# Fitting a nanobody to a methionine-rich site

How does a protein grip a surface made mostly of oily side chains, with acidic groups mixed in? Nonpolar patches call for a close match in shape, while a charged group must be repaid for any water it loses. That is the problem at this site on a bacterial EthD domain-containing protein, where methionine-rich helices lie beside hydrophobic strand residues. All structures and outcomes here are computed, and none is measured.

The target sequence: MIKLIMCLHRRADITREAFQDYWQNSHGPFFMKNAAVMRTQKYVQSHTLSSPLNESMRQSRSMAEEFDGVAEVWFESENDLMEAMGSTEMAELGPKLIEDENNFIDHSRSCAFLVEEIEF

The starting nanobody: QVQLVESGGRLVQTGGSLRLSCAASGDLSSIDLLGWFRQAPGKEREFVAAISVRSGRTYYADSVAGRFTISRDNAKNTVALQMNSLKPEDTAIYYCAAFDIRSPLTATIYWGQGTQVTVSS

Predicted structure:
């Protein structure tokens, strides 16, 4: 099993609260409705808290700005992801997914990567 | 614009071997993966193999792992699929594909016209 991590920054013209509301209440349901097409095994949204601890951690370690949220998407394998990306259904879904992401995500400040989990 | 031209599809017997080739041309600067998909009559198109343009890492569907090998000739912008131990189930039209990955889950995919592979018993 592999996982896609998406670290997200919001569009400059919306608040974190507006970003998180759209993500949870519009994008999330849309994503889950199409989970089978994407071969998604599990989907989790981690919404960044408005906590003074975030600033303290950033300052104490000279860290970069926190993201507005993190999405985690599990797939059975990279091969399953390749199969989904090349499917006929994904050819129709893909443009709609990108369009919906553009409603709240600043992709130029966001990043995405595949991981393998090691549990201790 | 990306253009893909496949060659090498033909009739072979069970247990035989066949090599497919795909020539890629046009503006390849945004292409992240080159690969092969196949479609049998009455079935959906399925993934076969891919190779990363940047790293050379290869990916194989479980149904072909250990039997098929994908390779790339960077100098000629060609990708090849060596198919060994062919089975009747491998009968399909084989399509070359080039992926311009637009987001982690979506890509613009350029397709070739396909080449027929038929494996007889």
């Amino acid at each position: 099993m592999i996982k896609l991590i998406m670290c997200l920054h919001r569009r400059a013209d919306i608040t974190r609260e507006a970003f998180q509301d759209y993500w949870q209440n519009s994008h999330g349901p849309f994503f889950m409705k199409n989970a089978a097409v994407m071969r998604t095994q599990k989907y989790v949204q981690s919404h960044t808290l408005s906590s003074p601890l975030n600033e303290s951690m950033r300052q104490s370690r000279s860290m970069a700005e926190e993201f507005d949220g993190v999405a985690e998407v599990w797939f059975e394998s990279e091969n399953d992801l390749m199969e989904a990306m090349g499917s006929t259904e994904m050819a129709e879904l893909g443009p709609k997914l990108i369009e919906d992401e553009n409603n709240f995500i600043d992709h130029s400040r966001s990043c995405a990567f595949l991981v393998e989990e090691i549990e201790f | 614009q990306v253009q893909l031209v496949e060659s090498g599809g033909r009739l072979v017997q069970t247990g035989g071997s066949l090599r497919l080739s795909c020539a890629a041309s046009g503006d390849l600067s945004s292409i992240d993966l080159l690969g092969w998909f196949r479609q049998a009559p009455g079935k959906e198109r399925e993934f076969v193999a891919a190779i990363s343009v940047r790293s050379g890492r290869t990916y194989y569907a479980d149904s072909v792992a250990g039997r098929f090998t994908i390779s790339r000739d960077n100098a000629k912008n060609t990708v090849a699929l060596q198919m060994n131990s062919l089975k009747p189930e491998d009968t399909a039209i084989y399509y070359c594909a080039a992926f311009d990955i637009r987001s982690p889950l979506t890509a613009t995919i350029y397709w070739g016209q396909g080449t027929q592979v038929t494996v007889s018993s």

Numbering runs sequentially along each chain and follows no antibody scheme. The binder's CDR3 loop meets a hydrophobic pocket lined by target L4, F31, F75 and L97. Its other loops and framework cover the helix carrying target E78, M82 and M85. Every replacement is in the binder, and each variant is compared with the current lead, initially the starting design.

## 1. What does L105I do in the pocket?

Binder L105, in CDR3, nestles against target L4, F31, F75 and L97.

Prediction: L105I comes out behind. Isoleucine reaches target M38 but loses L4, and the neighbouring binder residues P104 and T106 shift their contacts. The two side chains are isomers, so shape is the likely issue: isoleucine branches closer to the backbone and may sit less comfortably here.

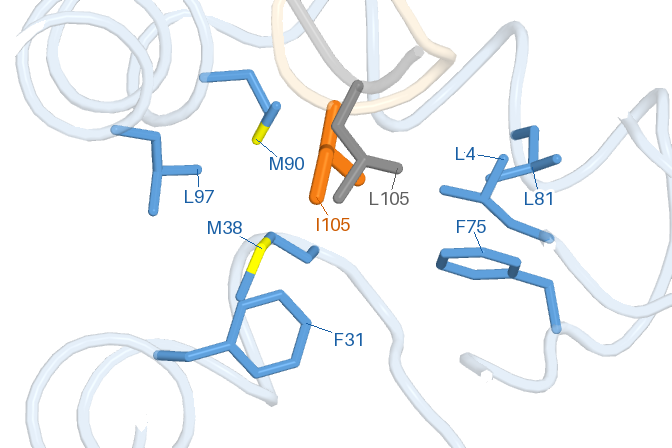
L105I among target L4, F31, M38, F75 and L97, with the old side chain gray, the new one orange and target residues blue. These views use one predicted model apiece and draw its polar contacts as dashes; the description keeps to bonds found in a majority of the models.

## 2. How does the pocket respond to L105Y?

L105Y puts an aromatic ring where leucine meets target L4, F31, F75 and L97.

Prediction: The replacement is strongly deleterious, and the model cannot place the binder reliably. There are no new contacts to interpret, but a rigid ring tipped with a hydroxyl may be too large and polar for this space.

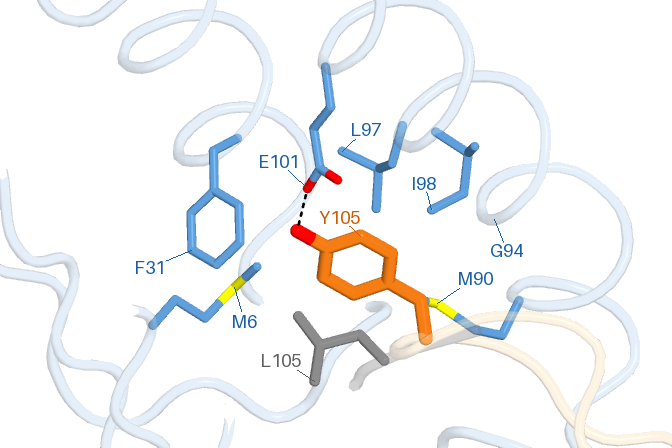
L105Y with target F31, M90, L97 and I98.

## 3. What follows from F99W/L105M/T106Q/I109K?

All four positions lie in CDR3. Besides L105 in the pocket, F99 rests on target M82 and M85, T106 meets M90, G94 and L97, and I109 grazes M85 and G86.

Prediction: This variant falls far behind, with no dependable binding arrangement. Added bulk and polarity along a nonpolar surface could explain that, though no single replacement can be blamed.

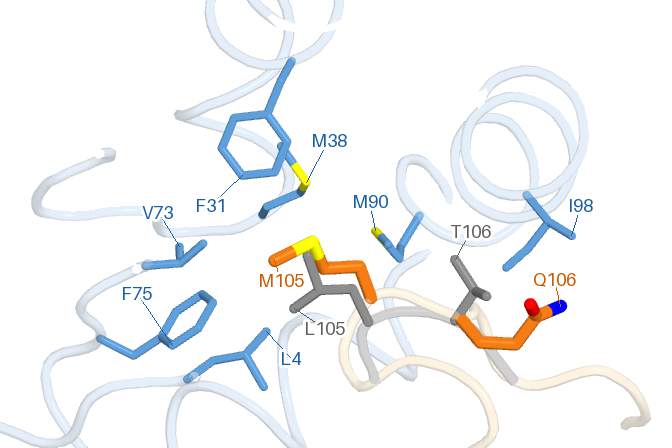
L105M and T106Q near target L4, F31, F75 and M90.

## 4. How does L33F/Y59F/S103D/L105I compare?

Binder L33 in CDR1 touches target M82, and Y59 in CDR2 lies against E78. In CDR3, S103 brushes target I98 and E101, while L105 occupies the pocket.

Prediction: The set is neutral, and the lead stays. F33 and F59 keep the same partners, D103 brings its negative charge near target E101, and I105 touches M38, F75 and M90. Since L105I is deleterious alone, something here may offset it, but the contacts do not reveal what.

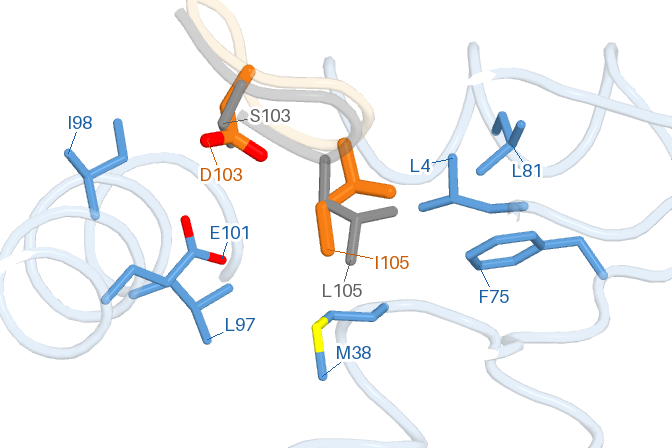
L105I and S103D with target M38, F75, I98 and E101.

## 5. What happens with A50P/Y59D/F99T/I101Y?

In CDR2, A50 skims target M82 and Y59 meets E78. In CDR3, F99 covers target M82 and M85, and I101 also leans on M85.

Prediction: The combination is severely damaging and yields no trustworthy complex. Aspartate could repel target E78, threonine offers the methionines less surface, and proline could distort the backbone. These possibilities cannot be separated.

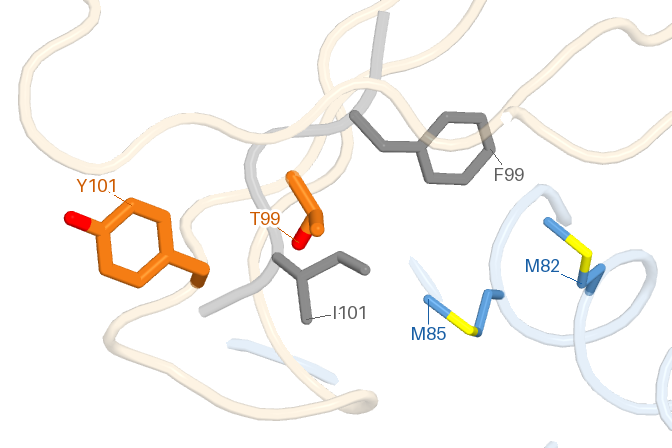
F99T and I101Y beside target M82 and M85.

## 6. Where does A50P/F99Y/L105H/T106I land?

Binder A50 and F99 both border target M82, with F99 extending to M85. L105 sits in the pocket, and T106 lies against target M90, G94 and L97.

Prediction: It lands far behind, and its position on the target is uncertain. A polar histidine in the oily pocket is one suspect, and the proline is another.

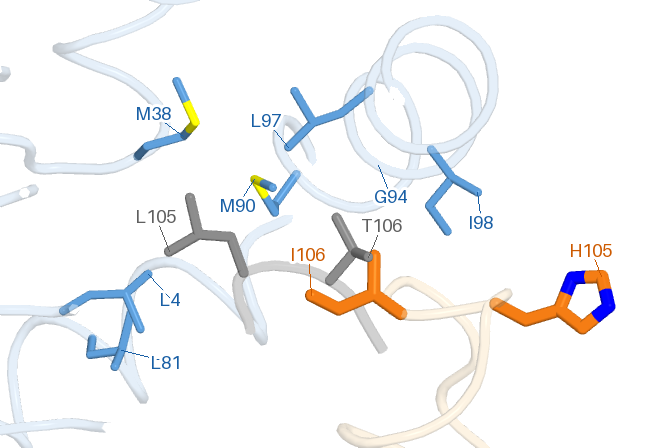
L105H and T106I, laid onto the earlier design's pose, near target L4, M90, G94 and L97.

## 7. What is the effect of R57F?

Binder R57, in CDR2, forms a salt bridge with target E78.

Prediction: R57F comes out far ahead and becomes the current lead. The bridge disappears, and F57 finds no lasting partner on the target. Elsewhere, binder S103 settles against target I98, while F99 loses M85 and T106 loses L97. These contacts do not explain the gain. Salt bridges exposed to water often contribute little, and phenylalanine might favor a useful loop conformation, but that is conjecture.

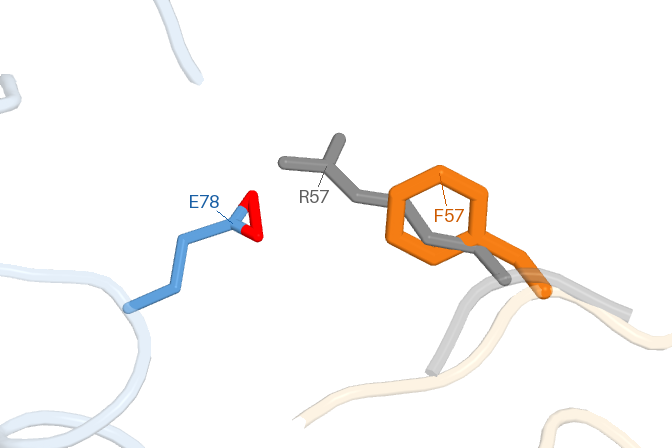
R57F with target E78.

## 8. What does Y59N bring to CDR2?

In the current lead, which carries R57F, binder Y59 makes only glancing contact with target E78.

Prediction: Y59N is strongly deleterious. Asparagine forms a hydrogen bond to E78, but framework residue F37 loses its contact with target G86. The new bond may be poor compensation for the lost nonpolar surface, since water can satisfy both polar groups already.

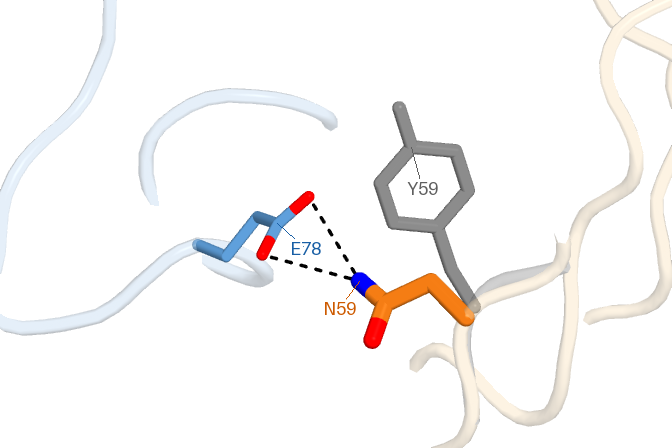
Y59N beside target E78, with the old binder laid onto the new pose.

## 9. How does CDR3 fare with R102L/T106V/T108K/I109V?

Binder R102 brushes target I98, T106 meets M90 and G94, and I109 rests on G86. T108 has no consistent partner.

Prediction: The set is advantageous, and all four replacements join R57F in the current lead. L102 and V106 both press against target I98, with V106 keeping G94. K108 stays unengaged, and V109 only grazes M85 and G86. Binder F99 and A107 pick up target M85, while L33 releases M82. A more nonpolar surface around I98 plausibly helps, although no replacement is tested alone.

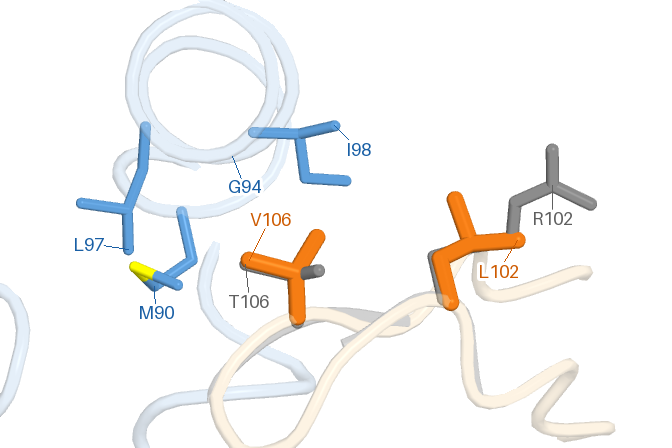
T106V and R102L with target M90, G94, L97 and I98.

## 10. What comes of L105M/V106G/A107G/V109S?

Binder L105 fills the pocket, V106 contacts target G94 and I98, A107 meets M85, and V109 lightly touches M85 and G86.

Prediction: The variant drops well behind. M105 reaches target M38 and keeps F75 but gives up L4, F31 and L97. The glycines and serine make only faint contacts. Smaller side chains and a more flexible backbone probably loosen the loop's fit.

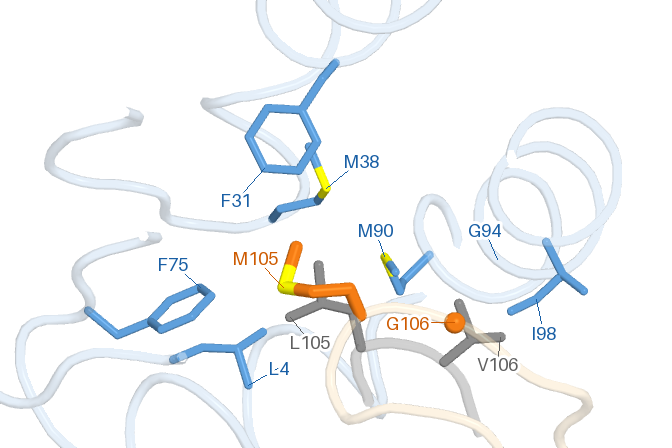
L105M and V106G near target F31, M38, F75, G94 and I98.

## 11. What changes with F99H?

In the current lead, the ring of binder F99 lies against target M85.

Prediction: F99H is highly damaging. Histidine contacts M82 instead, and binder A107 also loses M85, while Y59 loses M82. Methionine pairs well with a phenyl ring, and the smaller, more polar imidazole seems a poor substitute.

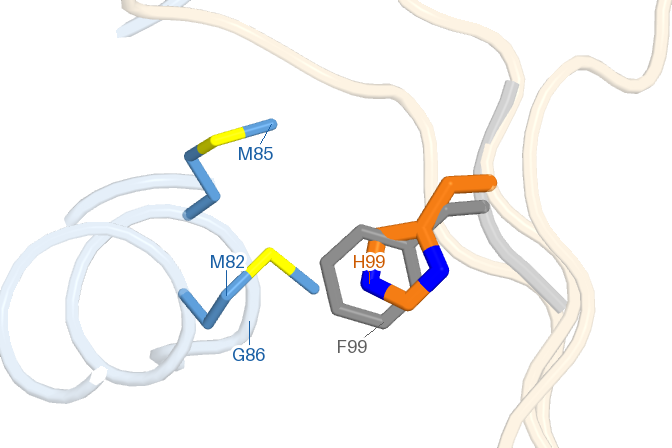
F99H with target M82, M85 and G86.

## 12. How does Y59V affect the fit?

Binder Y59 now rests against target M82.

Prediction: Y59V is tolerated, with no clear gain, so tyrosine stays. Valine touches target E78, and binder L33 and F99 take up M82. Binder Y60 loses its backbone hydrogen bond to target N79, and F37 loses G86. That last loss also occurs with Y59N, so it cannot alone explain the earlier penalty. Nonpolar character may matter more at position 59 than a ring does.

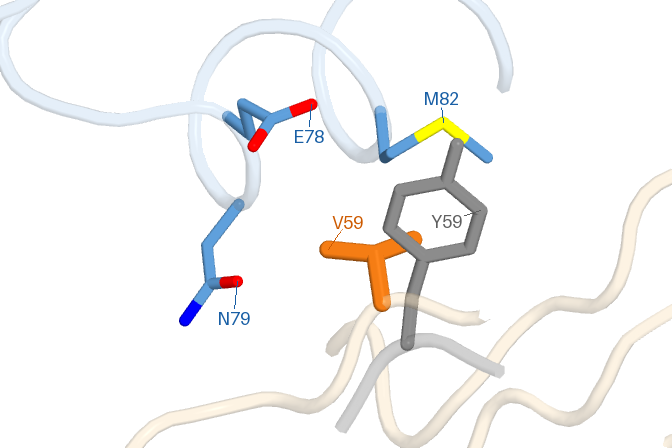
Y59V with target E78, N79 and M82.

## 13. What does F99M/I101L/L105F/V109I do?

These replacements are all nonpolar. Binder F99 and I101 contact target M85, L105 holds the pocket, and V109 skims M85 and G86.

Prediction: Together they are strongly deleterious. Positions 99, 101 and 109 keep their partners, and F105 adds target M38 and M90 to those of leucine. However, binder F47 loses target N79 and S103 loses I98. The larger ring might displace the loop, but its role is not isolated. A wider spread of contacts need not mean a better fit.

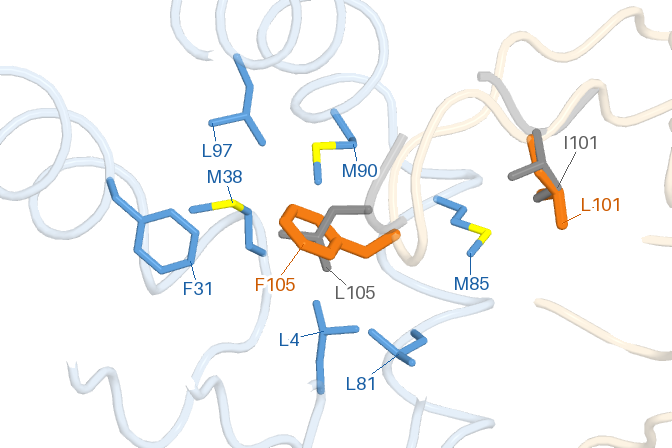
L105F and I101L near target L4, F31, M38, M85, M90 and L97.

## 14. What results from F99G/S103T/P104K/A107Y?

Binder F99 and A107 both touch target M85, and S103 meets I98. P104 reaches L4 and A112 on the target's strands.

Prediction: This set finishes far behind, with no credible docked structure. It removes a ring near M85, enlarges a small neighbour and trades a rigid proline for a charge facing nonpolar residues. Any of these could contribute.

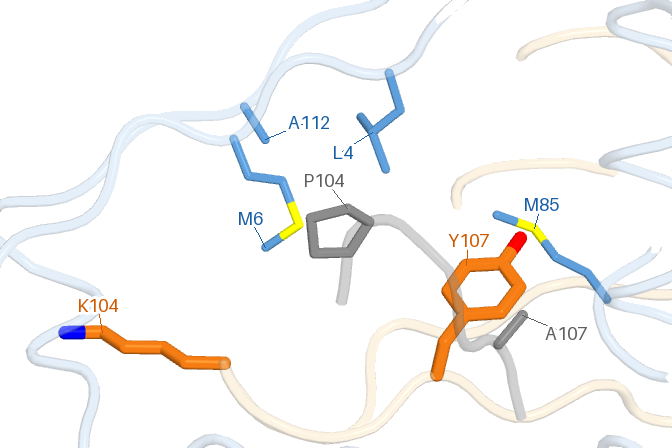
P104K and A107Y, laid onto the earlier design's pose, with target L4, M6, M85 and A112.

## 15. What difference does I101L make?

Binder I101 sits against target M85.

Prediction: I101L comes out behind. Leucine still touches M85, but binder A107, S103 and Y59 lose target M85, I98 and M82 respectively, while L33 and F99 gain M82. Isoleucine's branch near the backbone may help hold the loop in shape.

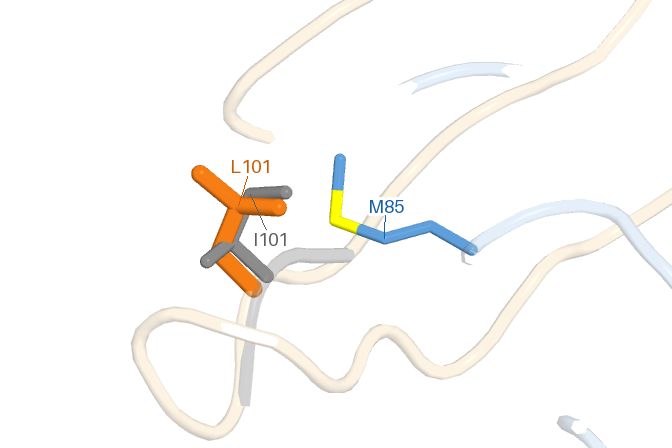
I101L beside target M85.

## What this target wants

The best design carries R57F/R102L/T106V/T108K/I109V. It comes out far ahead of the start in the prediction, with a confidently modelled interface.

Its sequence: QVQLVESGGRLVQTGGSLRLSCAASGDLSSIDLLGWFRQAPGKEREFVAAISVRSGFTYYADSVAGRFTISRDNAKNTVALQMNSLKPEDTAIYYCAAFDILSPLVAKVYWGQGTQVTVSS

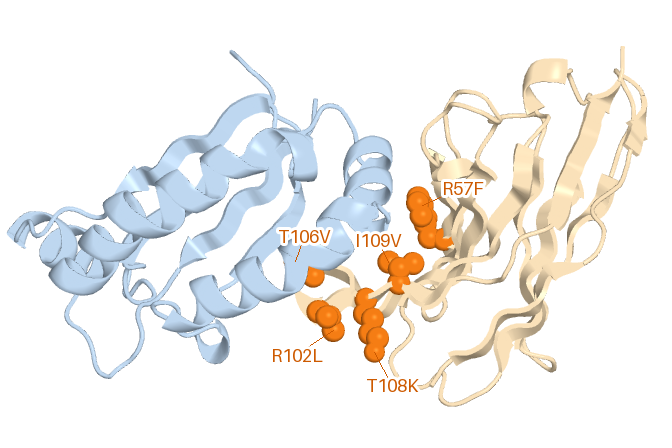
The whole final complex, with the target pale blue, the binder pale orange and side chains that differ from the start as orange spheres.

The predictions favor a closely fitted, largely nonpolar CDR3. Binder P104 and L105 reach toward the target's strands, and leucine is preferred in the L4, F31, F75 and L97 pocket. Around target M85, they favor phenylalanine at binder position 99 and isoleucine at 101, with A107 alongside. Nonpolar L102 and V106 appear to suit target I98, though their support comes from a combined change.

Outside that loop, framework F47 lies across target N79, M82 and E83, the Y60 backbone hydrogen-bonds to N79, and F37 and W111 cover G86. These residues are never varied. Position 59 accepts tyrosine or valine, and phenylalanine is favored over arginine at 57 despite the lost salt bridge.

The predictions argue against tyrosine at 105, histidine at 99 and asparagine at 59, and against treating leucine and isoleucine as interchangeable. Broad changes that shrink, crowd or add polarity to the contact face of CDR3 also fare poorly. Here, matching nonpolar shape appears to count for more than pairing with target E78.